# Shaping a nanobody for a TIGR02466 family protein

A phenylalanine on a strand, with a helix on one side and arginine-bearing loops nearby, marked the site for this design. The target was a TIGR02466 family protein from Algihabitans, and the binder was a nanobody. Every structure and outcome here came from computation, and none was measured in an experiment.

Target sequence: MQLAKGDGPVVLAFPTPIYRHHWPASGDLNEALKTLILARRAASPSTARSNVGGWQSGHDLMSWGDPRLAELGQCINEAFGAAMEAEIGTRAFTCKLAITAWANVNGSGDYNRHHTHANNHWSGVYYVDLGQPDPGVIPNGAIEFLDPRPAVGVYDLPGVQSVSTWTIQPVAGEMLLFPSWLRHGVLPFRGSGERISIAFNLRVGDLRLQAGSS

Starting nanobody: QVQLVESGGGPVEAGGSLRLSCAASGRTFGLQAMAWFRQAPGKEREFLSVLQLKGSSTSIADSVKGRFTMSRDPAKITVYLQMNGLKPEDTAVYYCAATDLFTFGGGLRLDDVDDWGQGTQVTVSS

Predicted starting complex, target first:
């Protein structure tokens, strides 16, 4: 499955999709999620994964039983449905969907090493609170994607500097959704307060497209 | 297993309205969607509508589009089927269904359903 780009003499083969969704009216949800996550941090030790510094919850966030997480689940489902529609050309499908999610709380200097999410189809992040980032530090706490093409940068055109990474600055109330095979990390946060995000993985099974729909 | 209890069926005059309810209980942790089907005498069970419990998306069969609307209680695992402009051909046993499948804009097949209610009879008189 791939996105089509033009019918002319140029075809963009092997595009890597990164989907963005923003809920501008998410302020109340974000304050509730912040309160919930910080309470969990106070009660639970960090789970070490790719994080360097900071605190990461267990990967059972969607099972914490708080109704504010149901609203997040709705946001994840909307982003997933829209991304799948974009990938396969129809809204008319059914599948099994497993969601695994966790929270990250980062202070100044905290980051995540580059990694992928094996055994999943989609991965994402929802930005709950940006903290107080230092204005002169750019990028700051940004997700950084590595170009997946193995030969990129081996021989550049004269005068053209290759770019092997793609960064996206966090936006509160924004969700990113990307293929789980895409290698990424989180650059160091520099500032005061706490940068809070919720990461998640989606595993899709039993996908069925319905003929004649949409 | 999820237990499903339908209510709201009964006799109604042609052109009238009914509202069916279905409450889910039991082991609902994996429940993703609830749906309505119906079965007229001598016919196969027919998909009418499905609602994704975590996401508000719904789908409705073309045969009842514009007359039937599916909705849910925001506070509990209960779905409704509002049926307006009822016709004698709507006479059937109406079944509530539950599934662990994610749905977005499509319908359900009979074998997608994990749990069924016992059904409620709707009889539309001319």
């Amino acid at each position: 499955m791939q996105l089509a780009k033009g019918d002319g003499p140029v075809v963009l083969a092997f595009p890597t999709p990164i989907y963005r969704h923003h809920w501008p009216a998410s302020g109340d949800l974000n304050e509730a999620l912040k309160t919930l996550i910080l309470a969990r941090r106070a009660a639970s030790p960090s789970t070490a994964r790719s994080n360097v510094g900071g605190w990461q919850s267990g990967h059972d966030l969607m099972s914490w039983g708080d109704p504010r997480l149901a609203e997040l689940g709705q946001c994840i489902n909307e982003a997933f449905g829209a991304a799948m529609e974009a990938e396969i050309g129809t809204r008319a499908f059914t599948c099994k969907l497993a969601i695994t999610a966790w929270a990250n709380v980062n202070g100044s200097g905290d980051y995540n090493r580059h990694h992928t999410h094996a055994n999943n189809h989609w991965s994402g992040v929802y930005y709950v609170d940006l903290g107080q980032p230092d204005p002169g530090v750019i990028p700051n706490g940004a997700i950084e994607f590595l170009d997946p093409r193995p030969a990129v940068g081996v021989y550049d055109l004269p005068g053209v500097q290759s770019v092997s990474t793609w960064t996206i600055q966090p936006v509160a109330g924004e969700m990113l959704l990307f293929p789980s095979w895409l290698r990424h990390g989180v650059l160091p946060f520099r500032g005061s307060g706490e940068r809070i995000s919720i990461a998640f993985n989606l595993r899709v099974g039993d996908l069925r497209l319905q003929a004649g729909s949409s | 297993q999820v237990q499903l209890v339908e209510s709201g069926g009964g006799p109604v005059e042609a052109g009238g309205s009914l509202r069916l309810s279905c409450a889910a209980s039991g082991r609902t942790f994996g429940l993703q969607a609830m749906a309505w089907f119906r079965q007229a005498p001598g016919k196969e069970r027919e998909f009418l509508s499905v609602l994704q419990l975590k996401g508000s998306s719904t789908s409705i069969a073309d045969s009842v589009k514009g007359r039937f609307t599916m909705s849910r209680d925001p506070a509990k695992i209960t779905v409704y089927l509002q049926m307006n402009g009822l016709k004698p051909e709507d006479t059937a046993v109406y079944y509530c269904a539950a599934t662990d499948l994610f749905t977005f804009g499509g319908g359900l097949r009979l074998d997608d359903v994990d749990d069924w209610g016992q059904g409620t009879q709707v009889t539309v008189s001319s």

Residues are numbered sequentially along each chain, not by an antibody scheme. At the start, the binder's CDR3 loop made most of the contacts. Its F102 and F104 both rested against that target phenylalanine, F93, while its D100 and D112 formed salt bridges with target K96 and R208, respectively.

## Candidate 1: T103V+G105N+G106V

After T103V+G105N+G106V, the binder's predicted affinity was about level with the starting design. In CDR3, V103 kept threonine's contact with target T94, N105 traded a backbone hydrogen bond with target R91 for contact with A92, and V106 settled against target A92, F93 and Q210.

Binder F104 gained a backbone bond to target F93, while G107 lost its bond to target Q210. Gains and losses may have cancelled, and the swaps were not kept.

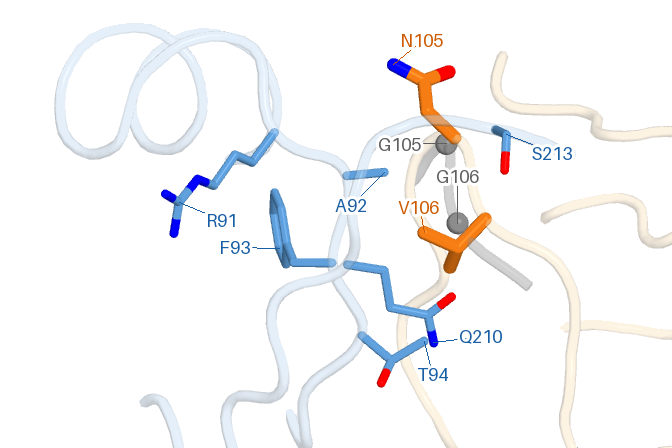
G106V and G105N beside target R91, A92, F93 and Q210, with old side chains gray, new ones orange and target residues blue. Here and below, any dashes link polar atoms that lie close in one sampled model; the text follows the consensus of the predictions, so the two can differ.

## Candidate 2: K54Y+G105N+G107A

K54Y+G105N+G107A was expected to weaken binding severely. The original residues, one in CDR2 and two in CDR3, had made backbone hydrogen bonds to target N77, R91 and Q210. No reliable bound structure emerged, and no single swap could be blamed.

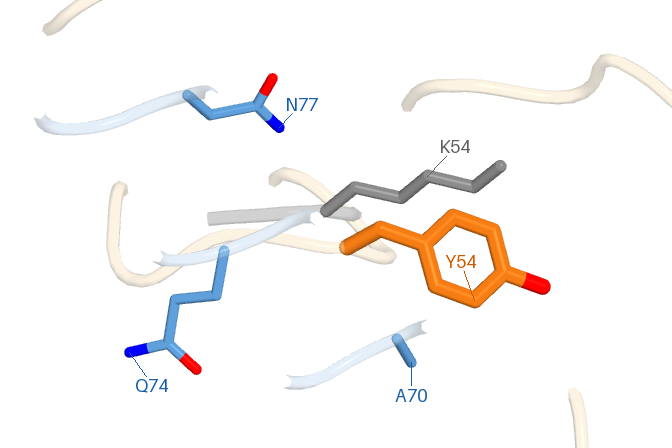
K54Y near target A70, Q74 and N77.

## Candidate 3: K54Y

With K54Y alone, predicted binding was reduced. The tyrosine kept the backbone bond to N77 on the target helix and added contact with Q74, while binder F104 gained a backbone bond to target F93. These contacts did not explain the decline, and the starting design stayed in place.

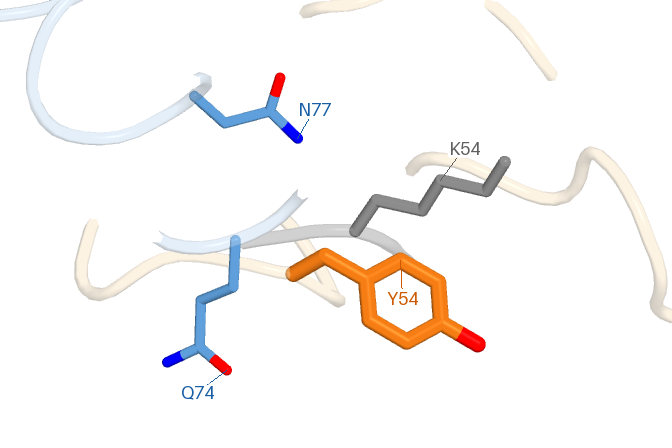
K54Y beside target Q74 and N77.

## Candidate 4: G105Y

G105Y was predicted to underperform the starting design by a wide margin. The glycine had bonded backbone to backbone with R91 in a target loop, and the tyrosine variant could not be placed with confidence. A bulky ring may have been more than this part of CDR3 could accommodate.

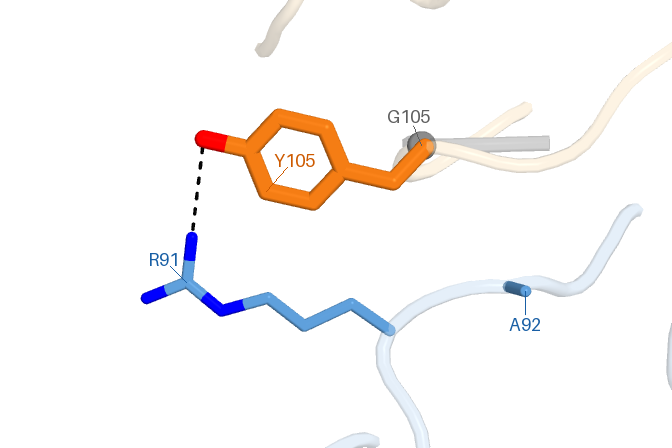
G105Y near target R91 and A92.

## Candidate 5: T103V

After T103V, the binder showed a gain in predicted affinity. Valine replaced threonine's hydroxyl with a methyl group and still lay against T94 on the target strand. Binder L101, F104 and R109 picked up contacts with target T94, E85 and Q210, respectively, although G107 lost its bond to target Q210.

A less polar side chain with the same strand-friendly branching probably suited this spot. This became the best design so far.

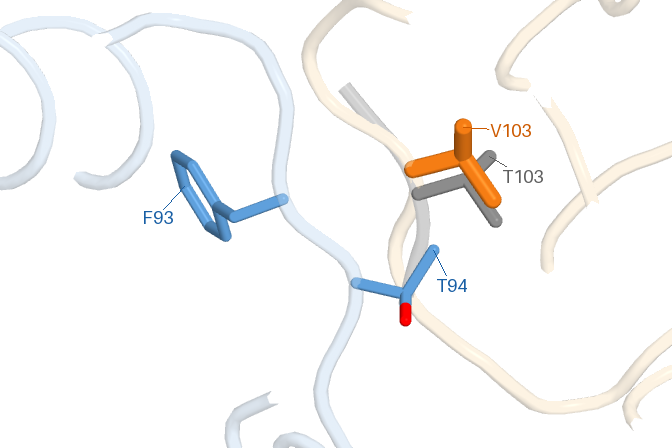
T103V beside target F93 and T94.

## Candidate 6: F102E

F102E was expected to weaken binding. The ring had nestled between the target's helix (N77, F80, G81) and strand (F93, C95, L97). Glutamate kept the backbone bond to target C95 and hydrogen-bonded to N77, but gave up that packing, and binder K54 lost its own bond to N77. A charge probably made a poor match for this largely nonpolar pocket, and the swap was dropped.

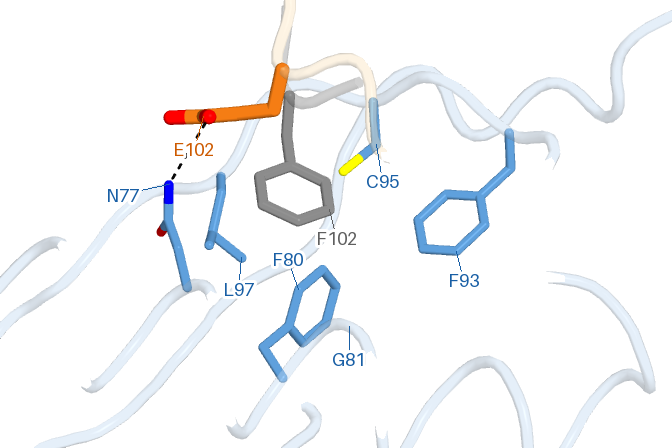
F102E among target N77, F80, G81, F93, C95 and L97.

## Candidate 7: L101D+R109K

With L101D+R109K, predicted binding fell sharply. Binder L101 had lain along target T94, C95 and K96, whereas aspartate engaged only K96, adding a salt bridge. K109 left target R208 and hydrogen-bonded to L209 and Q210. Meanwhile, binder F102 lost contact with target G81 and F93.

The new polar bonds apparently could not replace the lost packing, though the cost could not be assigned to either swap. Neither was kept.

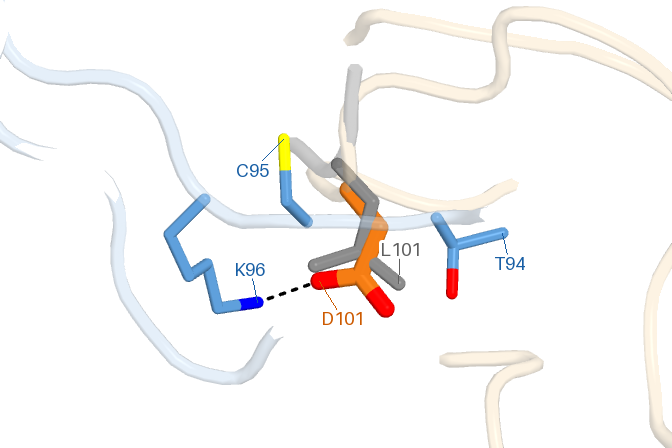
L101D beside target T94, C95 and K96.

## Candidate 8: G107D

Against the best design so far, G107D came out behind in predicted binding. Glycine had only grazed the target, while aspartate rested on target Q210 and bonded to it through the backbone. Binder R109 lost its contact with that glutamine, perhaps an unfavorable trade, and glycine stayed.

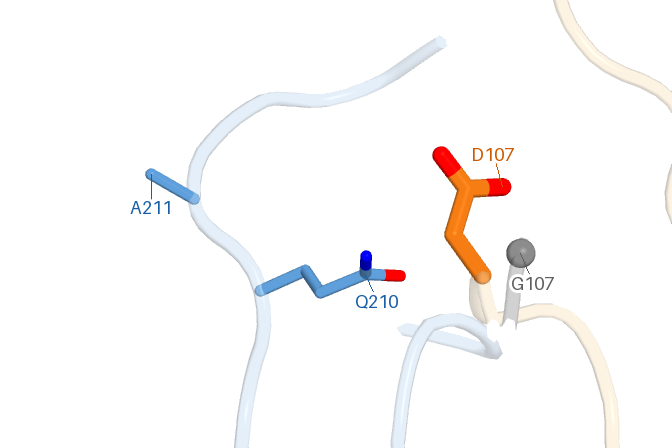
G107D beside target Q210 and A211.

## Candidate 9: R109A

After R109A, the binder showed a loss in predicted affinity. The arginine had leaned on target R208 and Q210, despite sharing R208's positive charge. Alanine removed that possible repulsion but made no lasting contact, suggesting that the long side chain's packing was worth more than its charge cost. Arginine was retained.

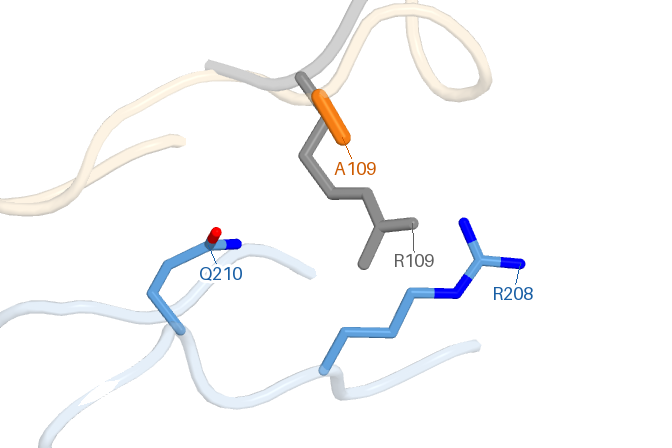
R109A near target R208 and Q210.

## Candidate 10: K54G+F104I

K54G+F104I was expected to improve binding. Lysine had touched target Q74 and bonded to N77, while glycine only brushed that helix. I104 kept the ring's contacts with target G81, R91 and F93, lost E85, and added a backbone hydrogen bond to R91. At target Q210, binder G107 regained its bond and R109 lost contact.

Isoleucine may have fitted more neatly, but neither swap was tried alone. Both joined T103V in the best design so far.

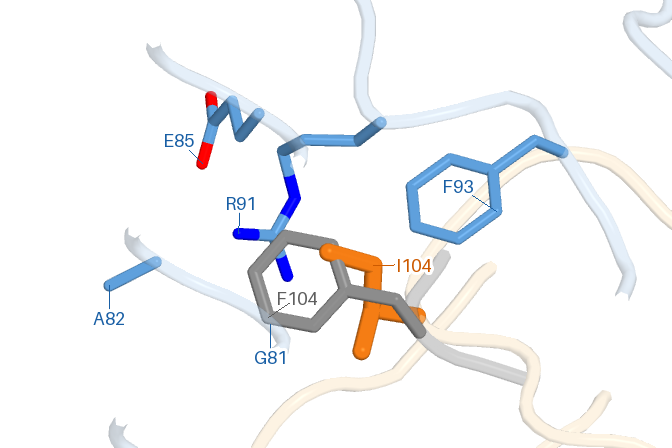
F104I among target G81, E85, R91 and F93.

## Candidate 11: F102N

With F102N, predicted binding was greatly reduced. Phenylalanine had filled the space among target N77, F80, G81, F93 and C95, and asparagine yielded no trustworthy complex. As with glutamate, a polar side chain seemed unable to stand in for the ring, so F102 stayed.

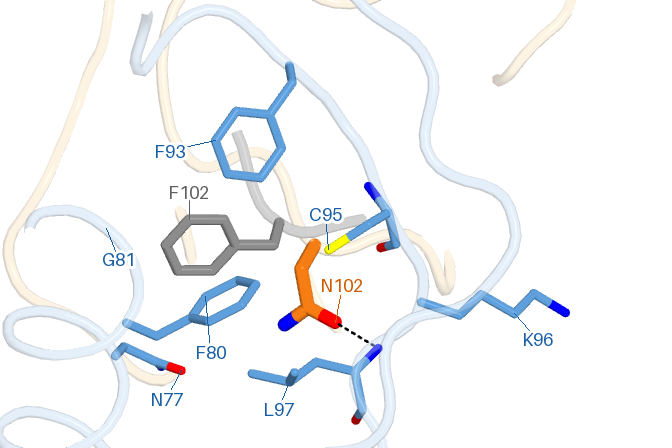
F102N with target N77, F80, F93, C95 and L97.

## Candidate 12: G54Y+G105N+G106A

G54Y+G105N+G106A was predicted to outperform the best design so far. Y54 reached target A70 and Q74 and restored the backbone bond to N77. N105 replaced glycine's bond to the target R91 backbone with its own and touched A92. A106 sat against target F93 and Q210, where glycine had made little contact.

Binder I104 gained a backbone bond to target F93, while losses included the salt bridge from D100 to target K96. All three swaps were carried forward. Tyrosine at 54 had been unfavorable in candidate 3, so its effect may have depended on the other swaps, or been outweighed by them.

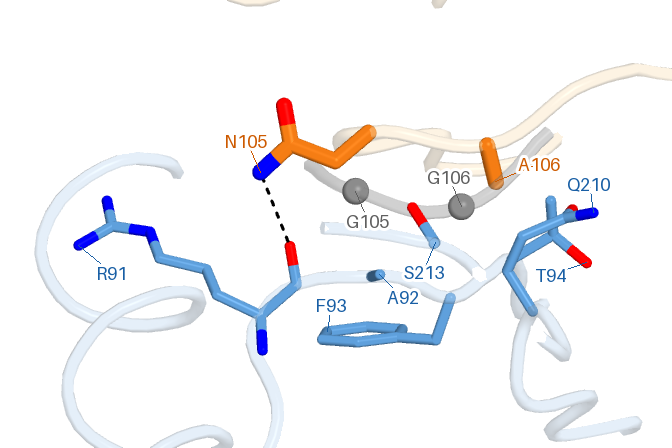
G105N and G106A beside target R91, A92, F93 and Q210.

## Candidate 13: Y54F+N105P

After Y54F+N105P, the binder showed a large loss in predicted affinity. The old residues had engaged the target's helix and its R91–A92 loop, and the new pair gave no dependable structure. Proline may have distorted CDR3 while removing asparagine's hydrogen bond, but the missing tyrosine hydroxyl could not be ruled out. Both swaps were discarded.

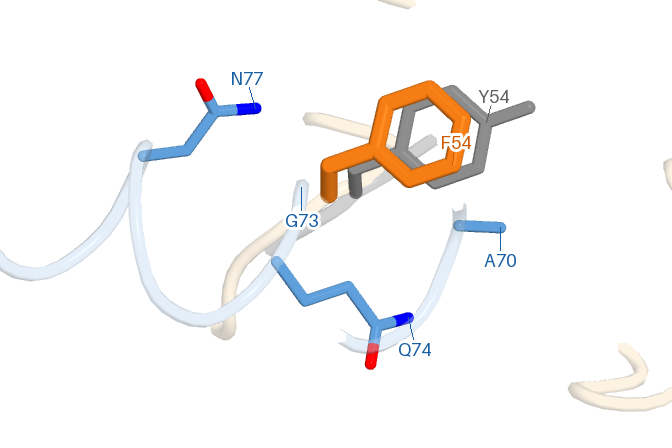
Y54F near target A70, G73, Q74 and N77.

## Candidate 14: G107R

G107R was expected to leave binding about as it was. Arginine made the same backbone hydrogen bond to target Q210 as glycine, and its side chain added no steady contact. Size alone therefore seemed unlikely to explain aspartate's earlier penalty here. Glycine was kept.

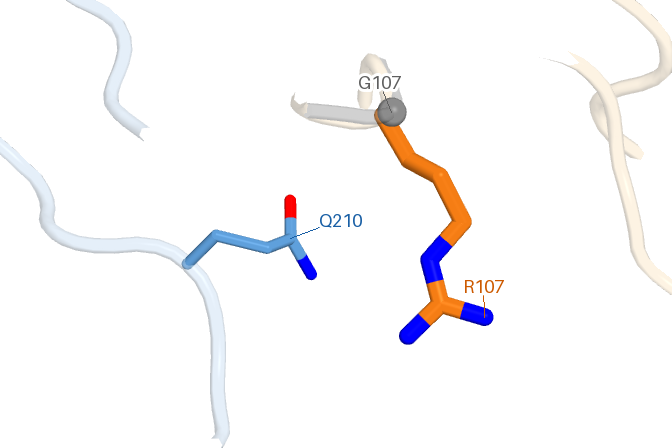
G107R beside target Q210.

## Candidate 15: I104G

With I104G, predicted binding declined. Glycine preserved the backbone bond to target F93 but lost isoleucine's packing against R91 and F93, and binder N105 and A106 rearranged their contacts with the target loop. Backbone pairing apparently could not make up for a missing hydrophobic side chain, and isoleucine remained.

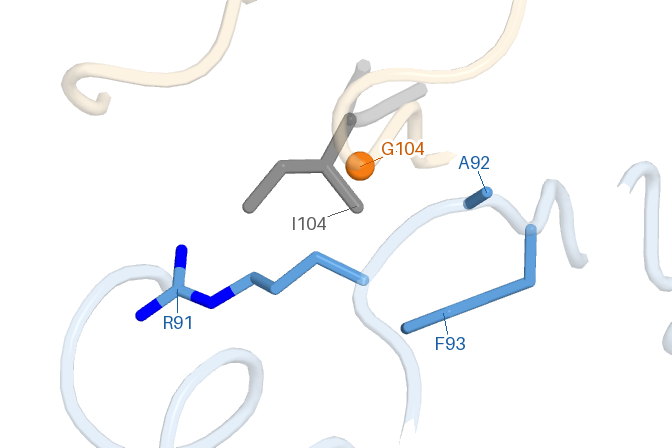
I104G beside target R91, A92 and F93.

## Candidate 16: F29I+F102I+I104L

F29I+F102I+I104L fell far short of the best design so far in predicted binding. In CDR1, I29 lost the ring's contact with target S63. I102 held on to target C95 and L97 but no longer reached N77, F80 or F93, and L104 kept target F93 while losing R91.

Binder D100 regained its salt bridge with target K96, without rescuing the design. All three swaps stayed hydrophobic, so shape and reach probably mattered, though their separate effects were unknown.

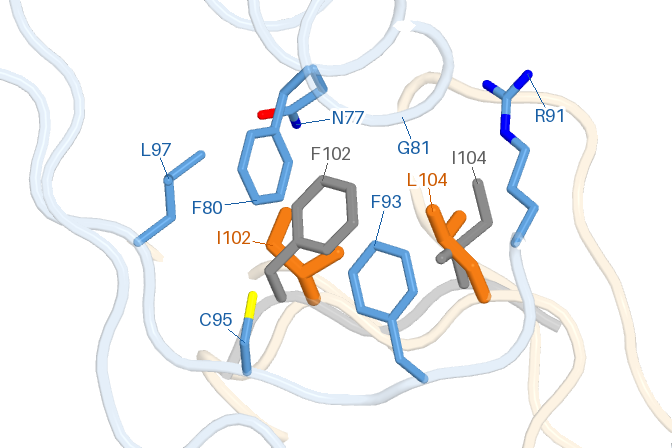
F102I and I104L among target N77, F80, R91, F93, C95 and L97.

## The final design

Candidate 12 was the overall best, with a confidently modelled interface and far better predicted binding than the start. Relative to the starting nanobody, it carried K54Y+T103V+F104I+G105N+G106A.

Final sequence: QVQLVESGGGPVEAGGSLRLSCAASGRTFGLQAMAWFRQAPGKEREFLSVLQLYGSSTSIADSVKGRFTMSRDPAKITVYLQMNGLKPEDTAVYYCAATDLFVINAGLRLDDVDDWGQGTQVTVSS

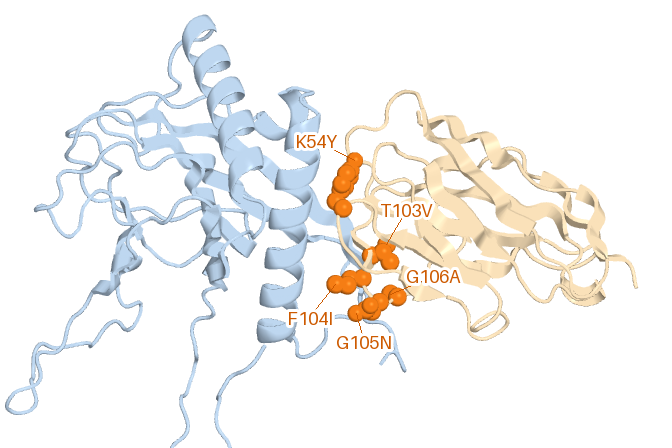
The final complex, with the target pale blue, the binder pale orange and side chains that differ from the start as orange spheres.

## What this target wants from a binder

The predictions favored a hydrophobic CDR3 stretch, binder positions 101 to 104, with its backbone paired to target F93 and C95. They preferred phenylalanine at 102 between helix and strand, valine at 103 against target T94, and a branched hydrophobic side chain, isoleucine, at 104. Arginine at 109 was worth keeping despite the like charge on target R208.

Binder F29, Y54, L101, N105 and A106 completed the favored surface, though their support came only from combined swaps. Position 107 bonded through its backbone and accepted glycine or arginine.

The predictions argued against polar residues at 102, stripping the side chain from 104 or 109, tyrosine at 105 and aspartate at 107. On this surface, they generally favored preserving close packing over trading it for another hydrogen bond or salt bridge.